Interviewer: What is the target?

Designer: The putative catalytic core domain of a bacterial MazG NTP pyrophosphohydrolase. The site is a helical face and an adjoining loop.

Interviewer: The target sequence is: MNIKQLQKQIHEQNVKAGWWDNPREKGTLLCLIHSEISEAMEGERKDLMDDHLPHRKMAEVELADAVIRILDYAHAFGYDIESAITEKLEYNKHRSDHQRENRAKSGGKQF

The starting binder, with two helices, is: NEAADEQQIRELEGVIRRALRIYRDVMEDEDLDDEDRRAIAGYQLHVIRLAARQARKFLRRRAAARRRQ

Here is the predicted structure of the unmutated complex.
């Protein structure tokens, strides 16, 4: 399953579950994504296992929840995440602060 | 609609509650480096500001609707 197929499947499942019965605002949905990242930070800091999937690290599950929310959002608003990722990766190959030579020089980004 | 607004208010309150819990836990963690504590706590305060700003839109709509009744 590629990312394009996955965002469609996620959104259809969430629609069937009733999450899209009423209009949802982008700002609220983005805040919910931030909350998943915050939980992932706590899972990493405390080295916790997930309460619902106890064979997985909590941080792994919370990051998966963030990706689920991102792809649901993308499908709902007509974004193509797979194509955007591909284009950004190509752009990043030529960006000066991603080139190894520039990062190794004094004054280049180290991060 | 009013049902959608109330759902979003509840969701944003949850975001704020979780961020405050994490903020408190980080501030009380004696084993955290001070720079890491500040960075994590600062991020949670930023999340709270974002969620509060978003929630204010729905709360203002609710208040305006109640004044018209």
């Amino acid at each position: 399953m590629n990312i394009k197929q996955l965002q469609k499947q996620i959104h259809e499942q969430n629609v069937k579950a009733g999450w899209w019965d009423n209009p949802r605002e982008k700002g609220t949905l983005l805040c919910l994504i931030h909350s998943e990242i915050s939980e992932a930070m706590e899972g990493e800091r405390k080295d916790l296992m997930d309460d619902h999937l106890p064979h997985r690290k909590m941080a792994e599950v919370e990051l998966a929840d963030a990706v689920i929310r991102i792809l649901d959002y993308a499908h709902a608003f007509g974004y193509d995440i797979e194509s955007a990722i591909t284009e950004k990766l190509e752009y990043n190959k030529h960006r000066s602060d991603h080139q190894r030579e520039n990062r190794a020089k004094s004054g280049g980004k180290q991060f | 609609n009013e049902a959608a607004d109330e759902q979003q208010i509840r969701e944003l309150e949850g975001v704020i509650r979780r961020a405050l819990r994490i903020y408190r836990d980080v501030m009380e963690d004696e084993d955290l480096d001070d720079e890491d504590r500040r960075a994590i706590a600062g991020y949670q305060l930023h999340v709270i500001r974002l969620a509060a700003r978003q929630a204010r839109k729905f709360l203002r709509r609710r208040a305006a609707a109640r004044r018209r009744q």

How are changes judged?

Designer: Structures and outcomes are computed, not measured, so every binding change is a prediction. Substitutions are in the binder, and the partners named are the target's.

Interviewer: The first step is V15M+V47S+A51V. V15 rests on target C31, L32 and S35, V47 on H34, and A51 grazes C31.

Designer: It ranks far below the start, with no reliable binding position. Larger side chains may crowd C31.

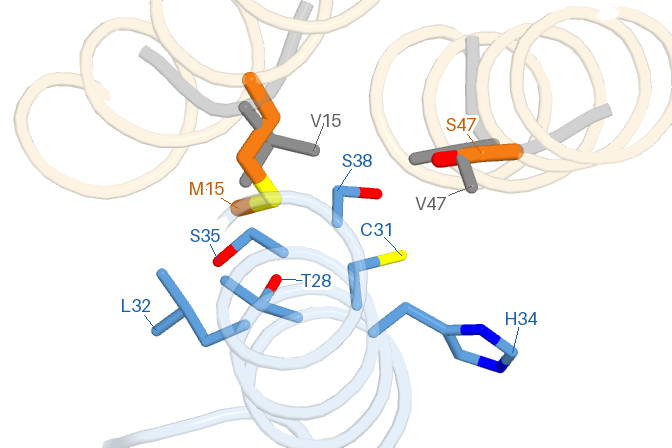
V15M+V47S near target C31, L32, H34 and S35, with old side chains gray, new ones orange and target residues blue. Throughout, dashed lines are the polar contacts of just the one model drawn; some don't hold up in repeat predictions, and the text doesn't count them.

Interviewer: And D25Q+Y43V+A51Y? D25 pairs with target K46 but sits near acidic E42, Y43 hydrogen-bonds to H34 and touches M41, and A51 grazes C31.

Designer: The modelled interaction gets much weaker. Q25 bonds to K46 and Y51 reaches C31, H34 and S35, but V43 loses its partners, probably being too short.

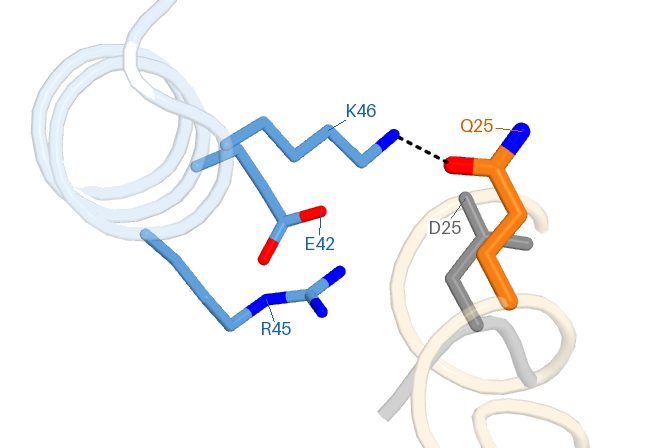
D25Q with target E42, R45 and K46.

Interviewer: What about E11L+L50A+R61Y? E11 and R61 form salt bridges with target R24 and E25, and L50 brushes C31 and H34.

Designer: It is predicted to be strongly deleterious. The model cannot place the binder confidently, plausibly because those charge pairs are gone.

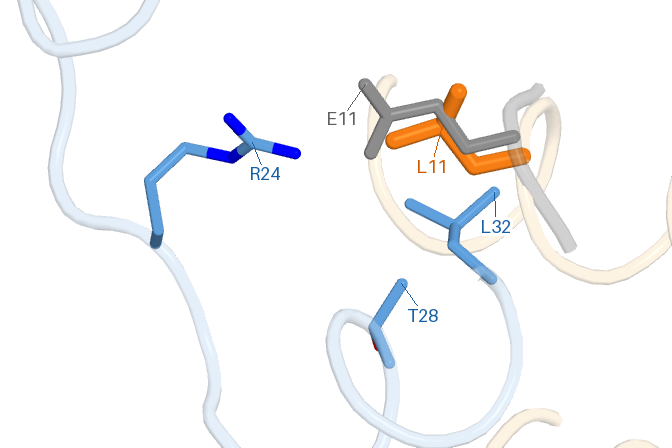
E11L with target R24, T28 and L32.

Interviewer: Y43M+K57L replaces the tyrosine against target H34 and M41, and a lysine paired with E25.

Designer: That ranks lower. M43 keeps M41 but lacks a hydroxyl for H34, and L57 leaves E25. Either loss could matter.

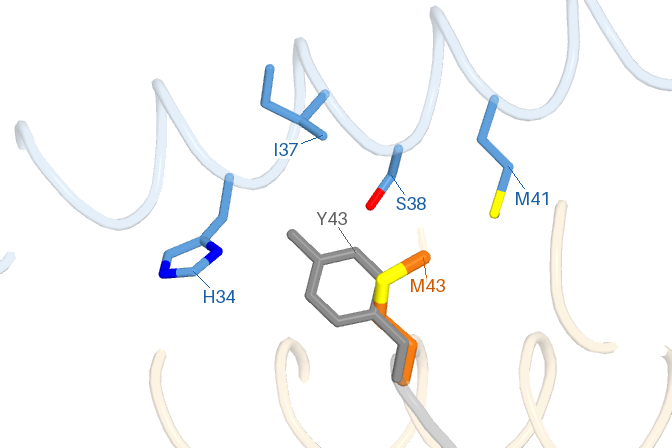
Y43M with target H34, I37, S38 and M41.

Interviewer: Take E11W+V15W+V26W+I40D. E11 pairs with target R24, while V15, V26 and I40 lie against L32, R45 and M41, respectively.

Designer: It ranks far lower, and no dependable complex emerges. The tryptophans may not fit, and aspartate is a poor match for nonpolar M41.

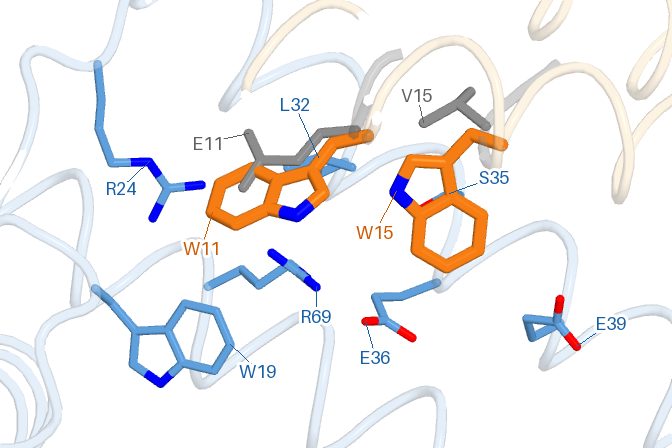
V15W+E11W near target R24, L32 and S35.

Interviewer: How about R21E+F58N? R21 bridges to target E39, and F58 leans on E25.

Designer: The modelled interaction gets stronger, making this the current lead. N58 hydrogen-bonds to E25, which likely suits a carboxylate better than a phenyl ring does. E21 has no stable partner, but binder R18 now touches E39.

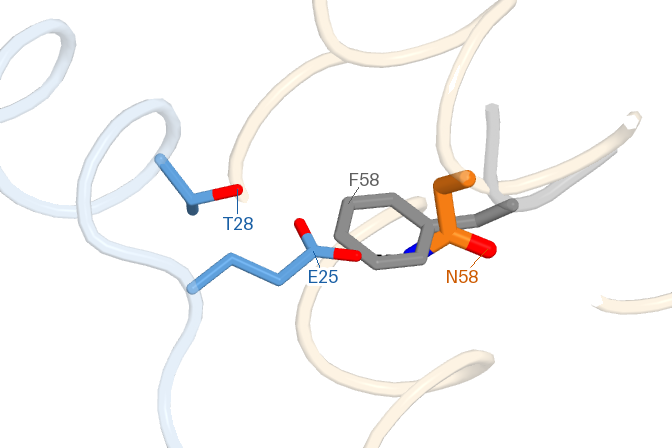
F58N with target E25 and T28.

Interviewer: Next is D25K+Q54P. D25 now pairs with target R45 and K46, while Q54 bonds to E25 and touches G27 and T28.

Designer: It ranks far below the current lead. Both new residues only skim the target. Lysine may be repelled by R45 and K46, and proline may distort the binder's helix.

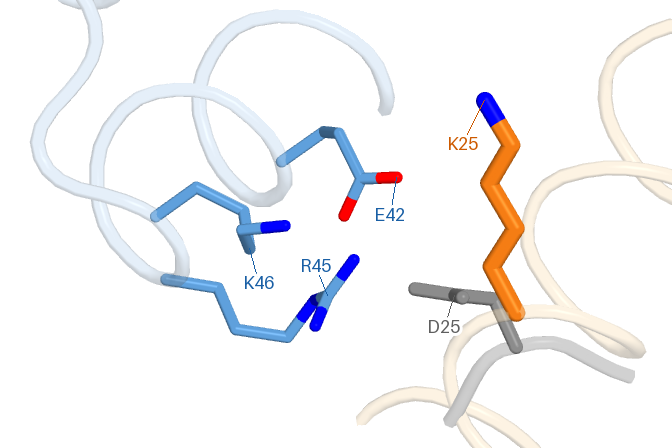
D25K with target E42, R45 and K46.

Interviewer: And Q8R+L12I+L32F+L50I? Q8 bonds to target R24 and E25's backbone, L12 covers T28 and C31, binder L32 meets R45, and L50 meets H34.

Designer: The prediction is strongly deleterious. The nonpolar replacements keep their partners, but R8 only rests against E25, without those hydrogen bonds. Its charge may be unwelcome beside R24.

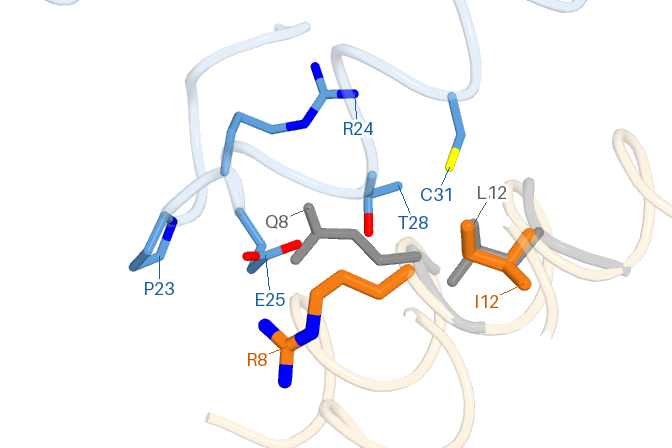
Q8R+L12I near target R24, E25, T28 and C31.

Interviewer: Then Q8A+D25G+H46F. Q8 has those same bonds, D25 lies among target E42, R45 and K46, and H46 has no lasting contact.

Designer: This is predicted to be beneficial and becomes the current lead. A8 and G25 hardly reach the target, while F46 settles against H34 and binder L50 against C31. Better packing and less repulsion from E42 may outweigh the lost polar contacts.

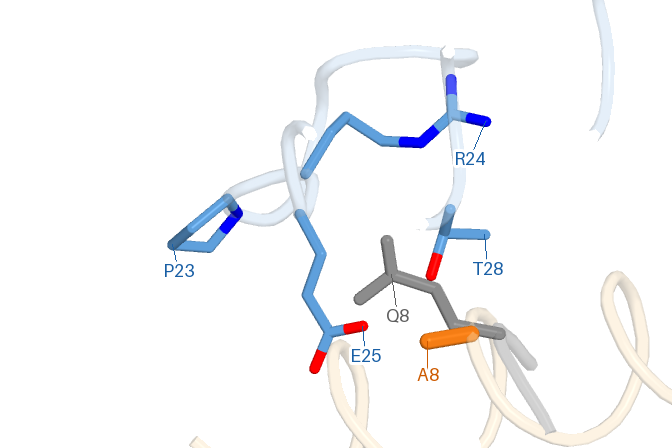
Q8A with target P23, R24, E25 and T28.

Interviewer: What of V15M+L50A? V15 touches target L32 and S35, and L50 touches C31.

Designer: The modelled interaction weakens sharply. M15 adds contact with C31, but A50 scarcely reaches it, so methionine perhaps cannot make up for the missing leucine.

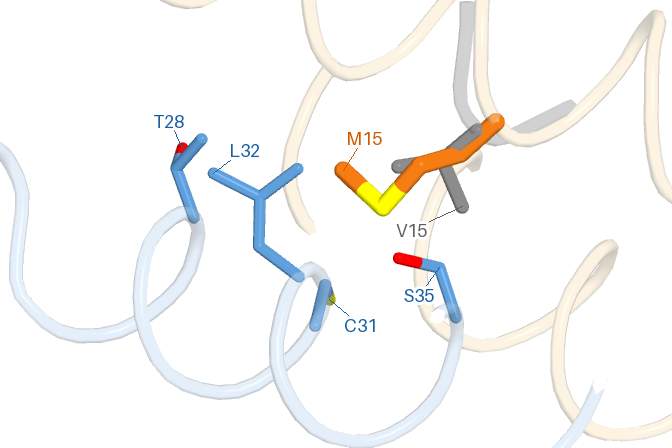
V15M with target T28, C31, L32 and S35.

Interviewer: Consider A8Q+L12F+Y43W. A8 skims target E25 and T28, L12 covers T28 and C31, and Y43 bonds to H34 alongside I37 and M41.

Designer: It ranks much lower. Q8 bonds to T28, but F12 loses C31 and W43 loses H34. The larger rings may fit poorly.

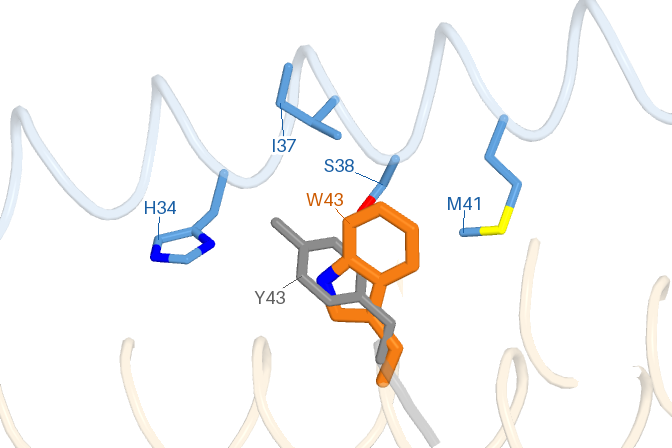
Y43W with target H34, I37, S38 and M41.

Interviewer: In A3T+N58K, the old residues brush target N22 and hydrogen-bond to E25, respectively.

Designer: It is predicted to be very deleterious. T3 makes no steady contact, yet K58 forms a salt bridge with E25. The contacts don't readily explain the drop.

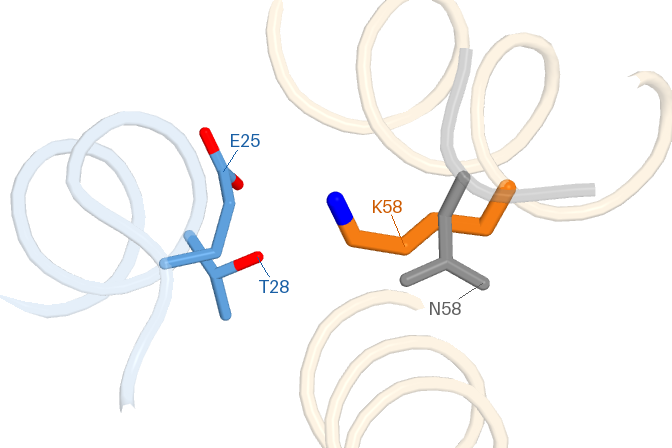
N58K with target E25 and T28.

Interviewer: And A4F+N58D? A4 rests on target P23, and N58 bonds to E25.

Designer: The modelled interaction is far weaker. F4 spreads across P23, R24 and E25, but D58 puts acid beside acid at E25, a likely repulsion.

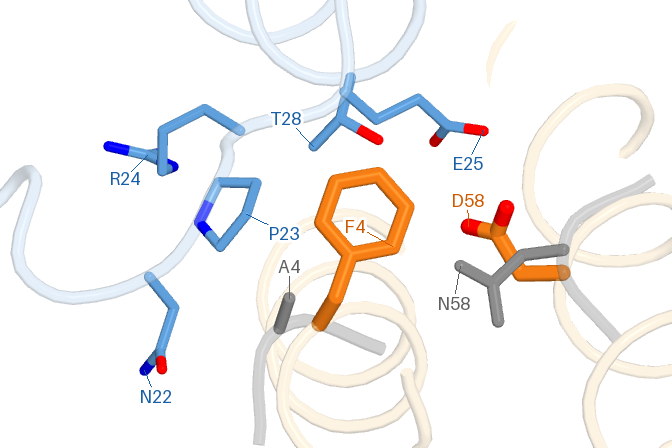
A4F+N58D near target P23, R24 and E25.

Interviewer: How does N1S+V47N+A51I fare? N1 grazes target N22 and P23, V47 touches H34, and A51 grazes C31.

Designer: It ranks far lower. I51 presses on C31, while N47 nearly lets go of H34. Crowding at 51 or lost nonpolar contact at 47 could be responsible.

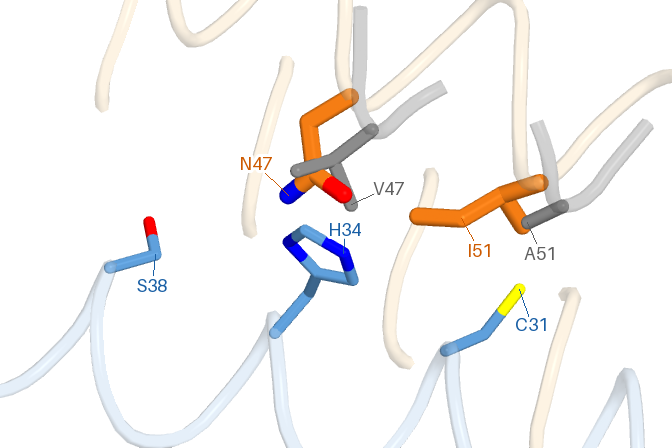
V47N+A51I with target C31, H34 and S38.

Interviewer: What about L50F+A51V+Q54H? L50 and A51 face target C31, and Q54 rests on G27.

Designer: A large loss is predicted. F50 and V51 contact C31, and H54 bonds to E25 and T28's backbone, but binder N58 loses its bond to E25. The patch may be overfilled.

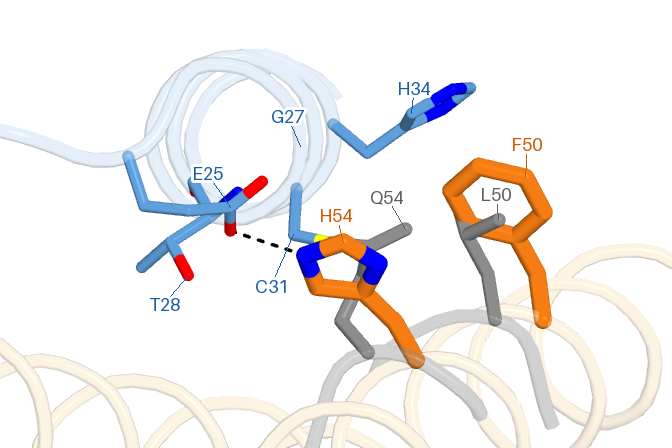
Q54H+L50F near target E25, G27, T28 and C31.

Interviewer: R38E+R67A changes residues with no steady target contact.

Designer: It is predicted to be neutral, so the current lead stays. The replacements have no steady partners either, which probably explains it.

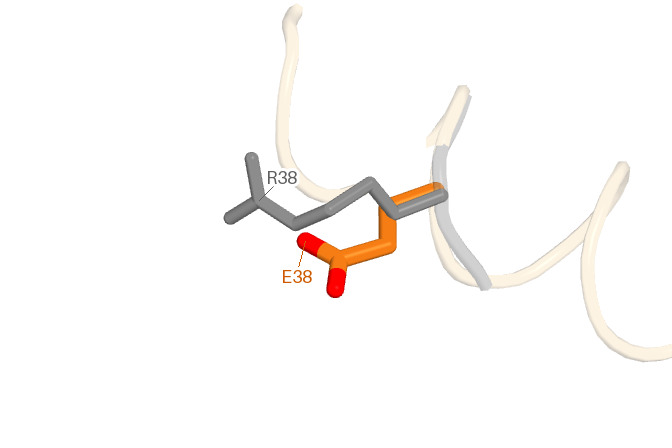
R38E, with no target residue close enough to draw.

Interviewer: Take Q7D+V15M+A51W. Q7 skims target W19, N22 and R24, V15 touches L32 and S35, and A51 grazes C31.

Designer: The modelled interaction gets much weaker. M15 and W51 both reach C31 and S35, but D7 loses contact and binder E11 no longer pairs with R24. Added bulk may shift the binder.

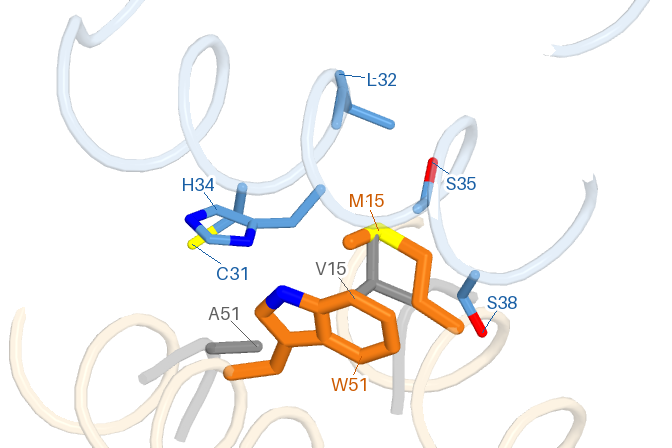
V15M+A51W near target C31, L32, H34 and S35.

Interviewer: And I40M+A51S+Q54V+R56A? I40 brushes target M41, A51 brushes C31, Q54 rests on G27, and R56 has no steady partner.

Designer: It ranks higher and becomes the current lead. M40 now lies against M41, S51 stays small, and V54 keeps G27. Closer nonpolar fit may help, though no substitution can be credited alone.

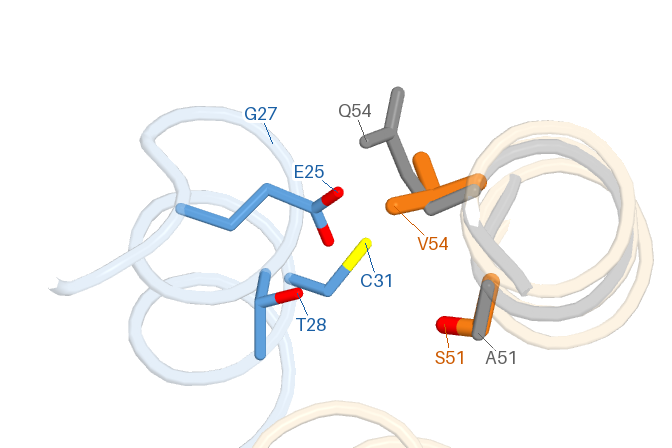
Q54V+A51S with target E25, G27, T28 and C31.

Interviewer: What about N1S+Q7Y+V26W+S51W? N1 and Q7 skim the loop around target N22, V26 touches R45, and S51 grazes C31.

Designer: It is predicted to be strongly deleterious. W26 adds M41 and W51 reaches T28, C31, L32 and S35, but binder L12 loses T28 and C31. W51 seems to displace it.

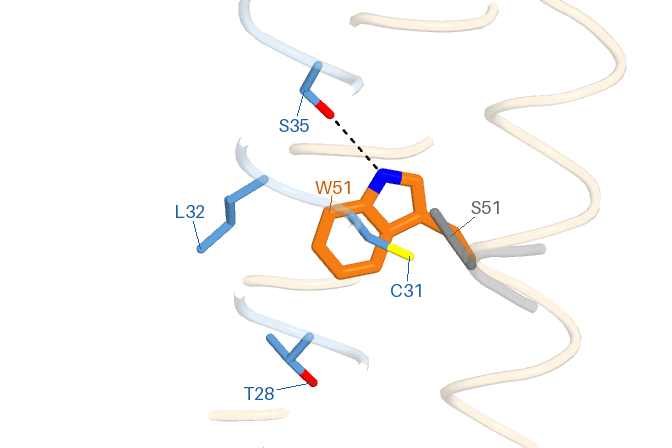
S51W with target T28, C31, L32 and S35.

Interviewer: Which design comes out best?

Designer: The one carrying R21E+F58N, Q8A+D25G+H46F and I40M+A51S+Q54V+R56A. It ranks far above the start, with a confidently predicted interface.

Its sequence is: NEAADEQAIRELEGVIRRALEIYRGVMEDEDLDDEDRRAMAGYQLFVIRLSARVAAKNLRRRAAARRRQ

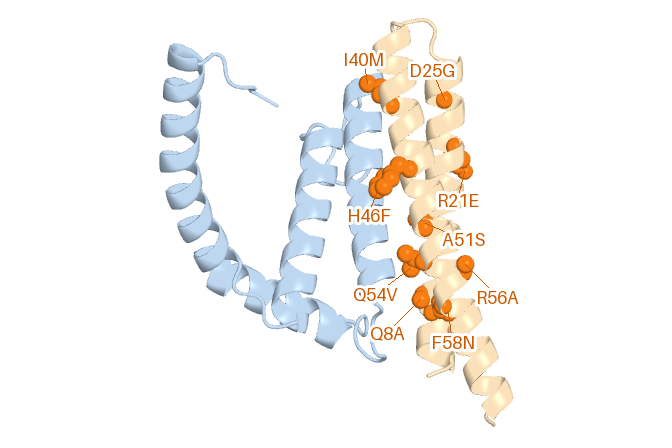
The final complex, target pale blue and binder pale orange, with side chains that differ from the start as orange spheres.

Interviewer: So what does this target want?

Designer: The predictions favor a snug nonpolar center: binder L12, V15, L50 and V54 over target G27, T28, C31 and L32, with F46 on H34 and M40 on M41. Binder Y43 supplies a ring and a hydrogen bond to H34, and Q44 an amide for S38.

Around the edge they favor complementary polar groups: binder E11 with target R24, R18 with E39, D29 with R45, and N58 and R61 with E25.

They also favor small residues at binder positions 8, 25 and 51. Avoid proline within a helix, an acid facing target E25, and extra bulk at binder 15 or 51, where added contacts repeatedly accompany weaker predicted binding. Since every step combines substitutions, these single-position preferences remain inferences.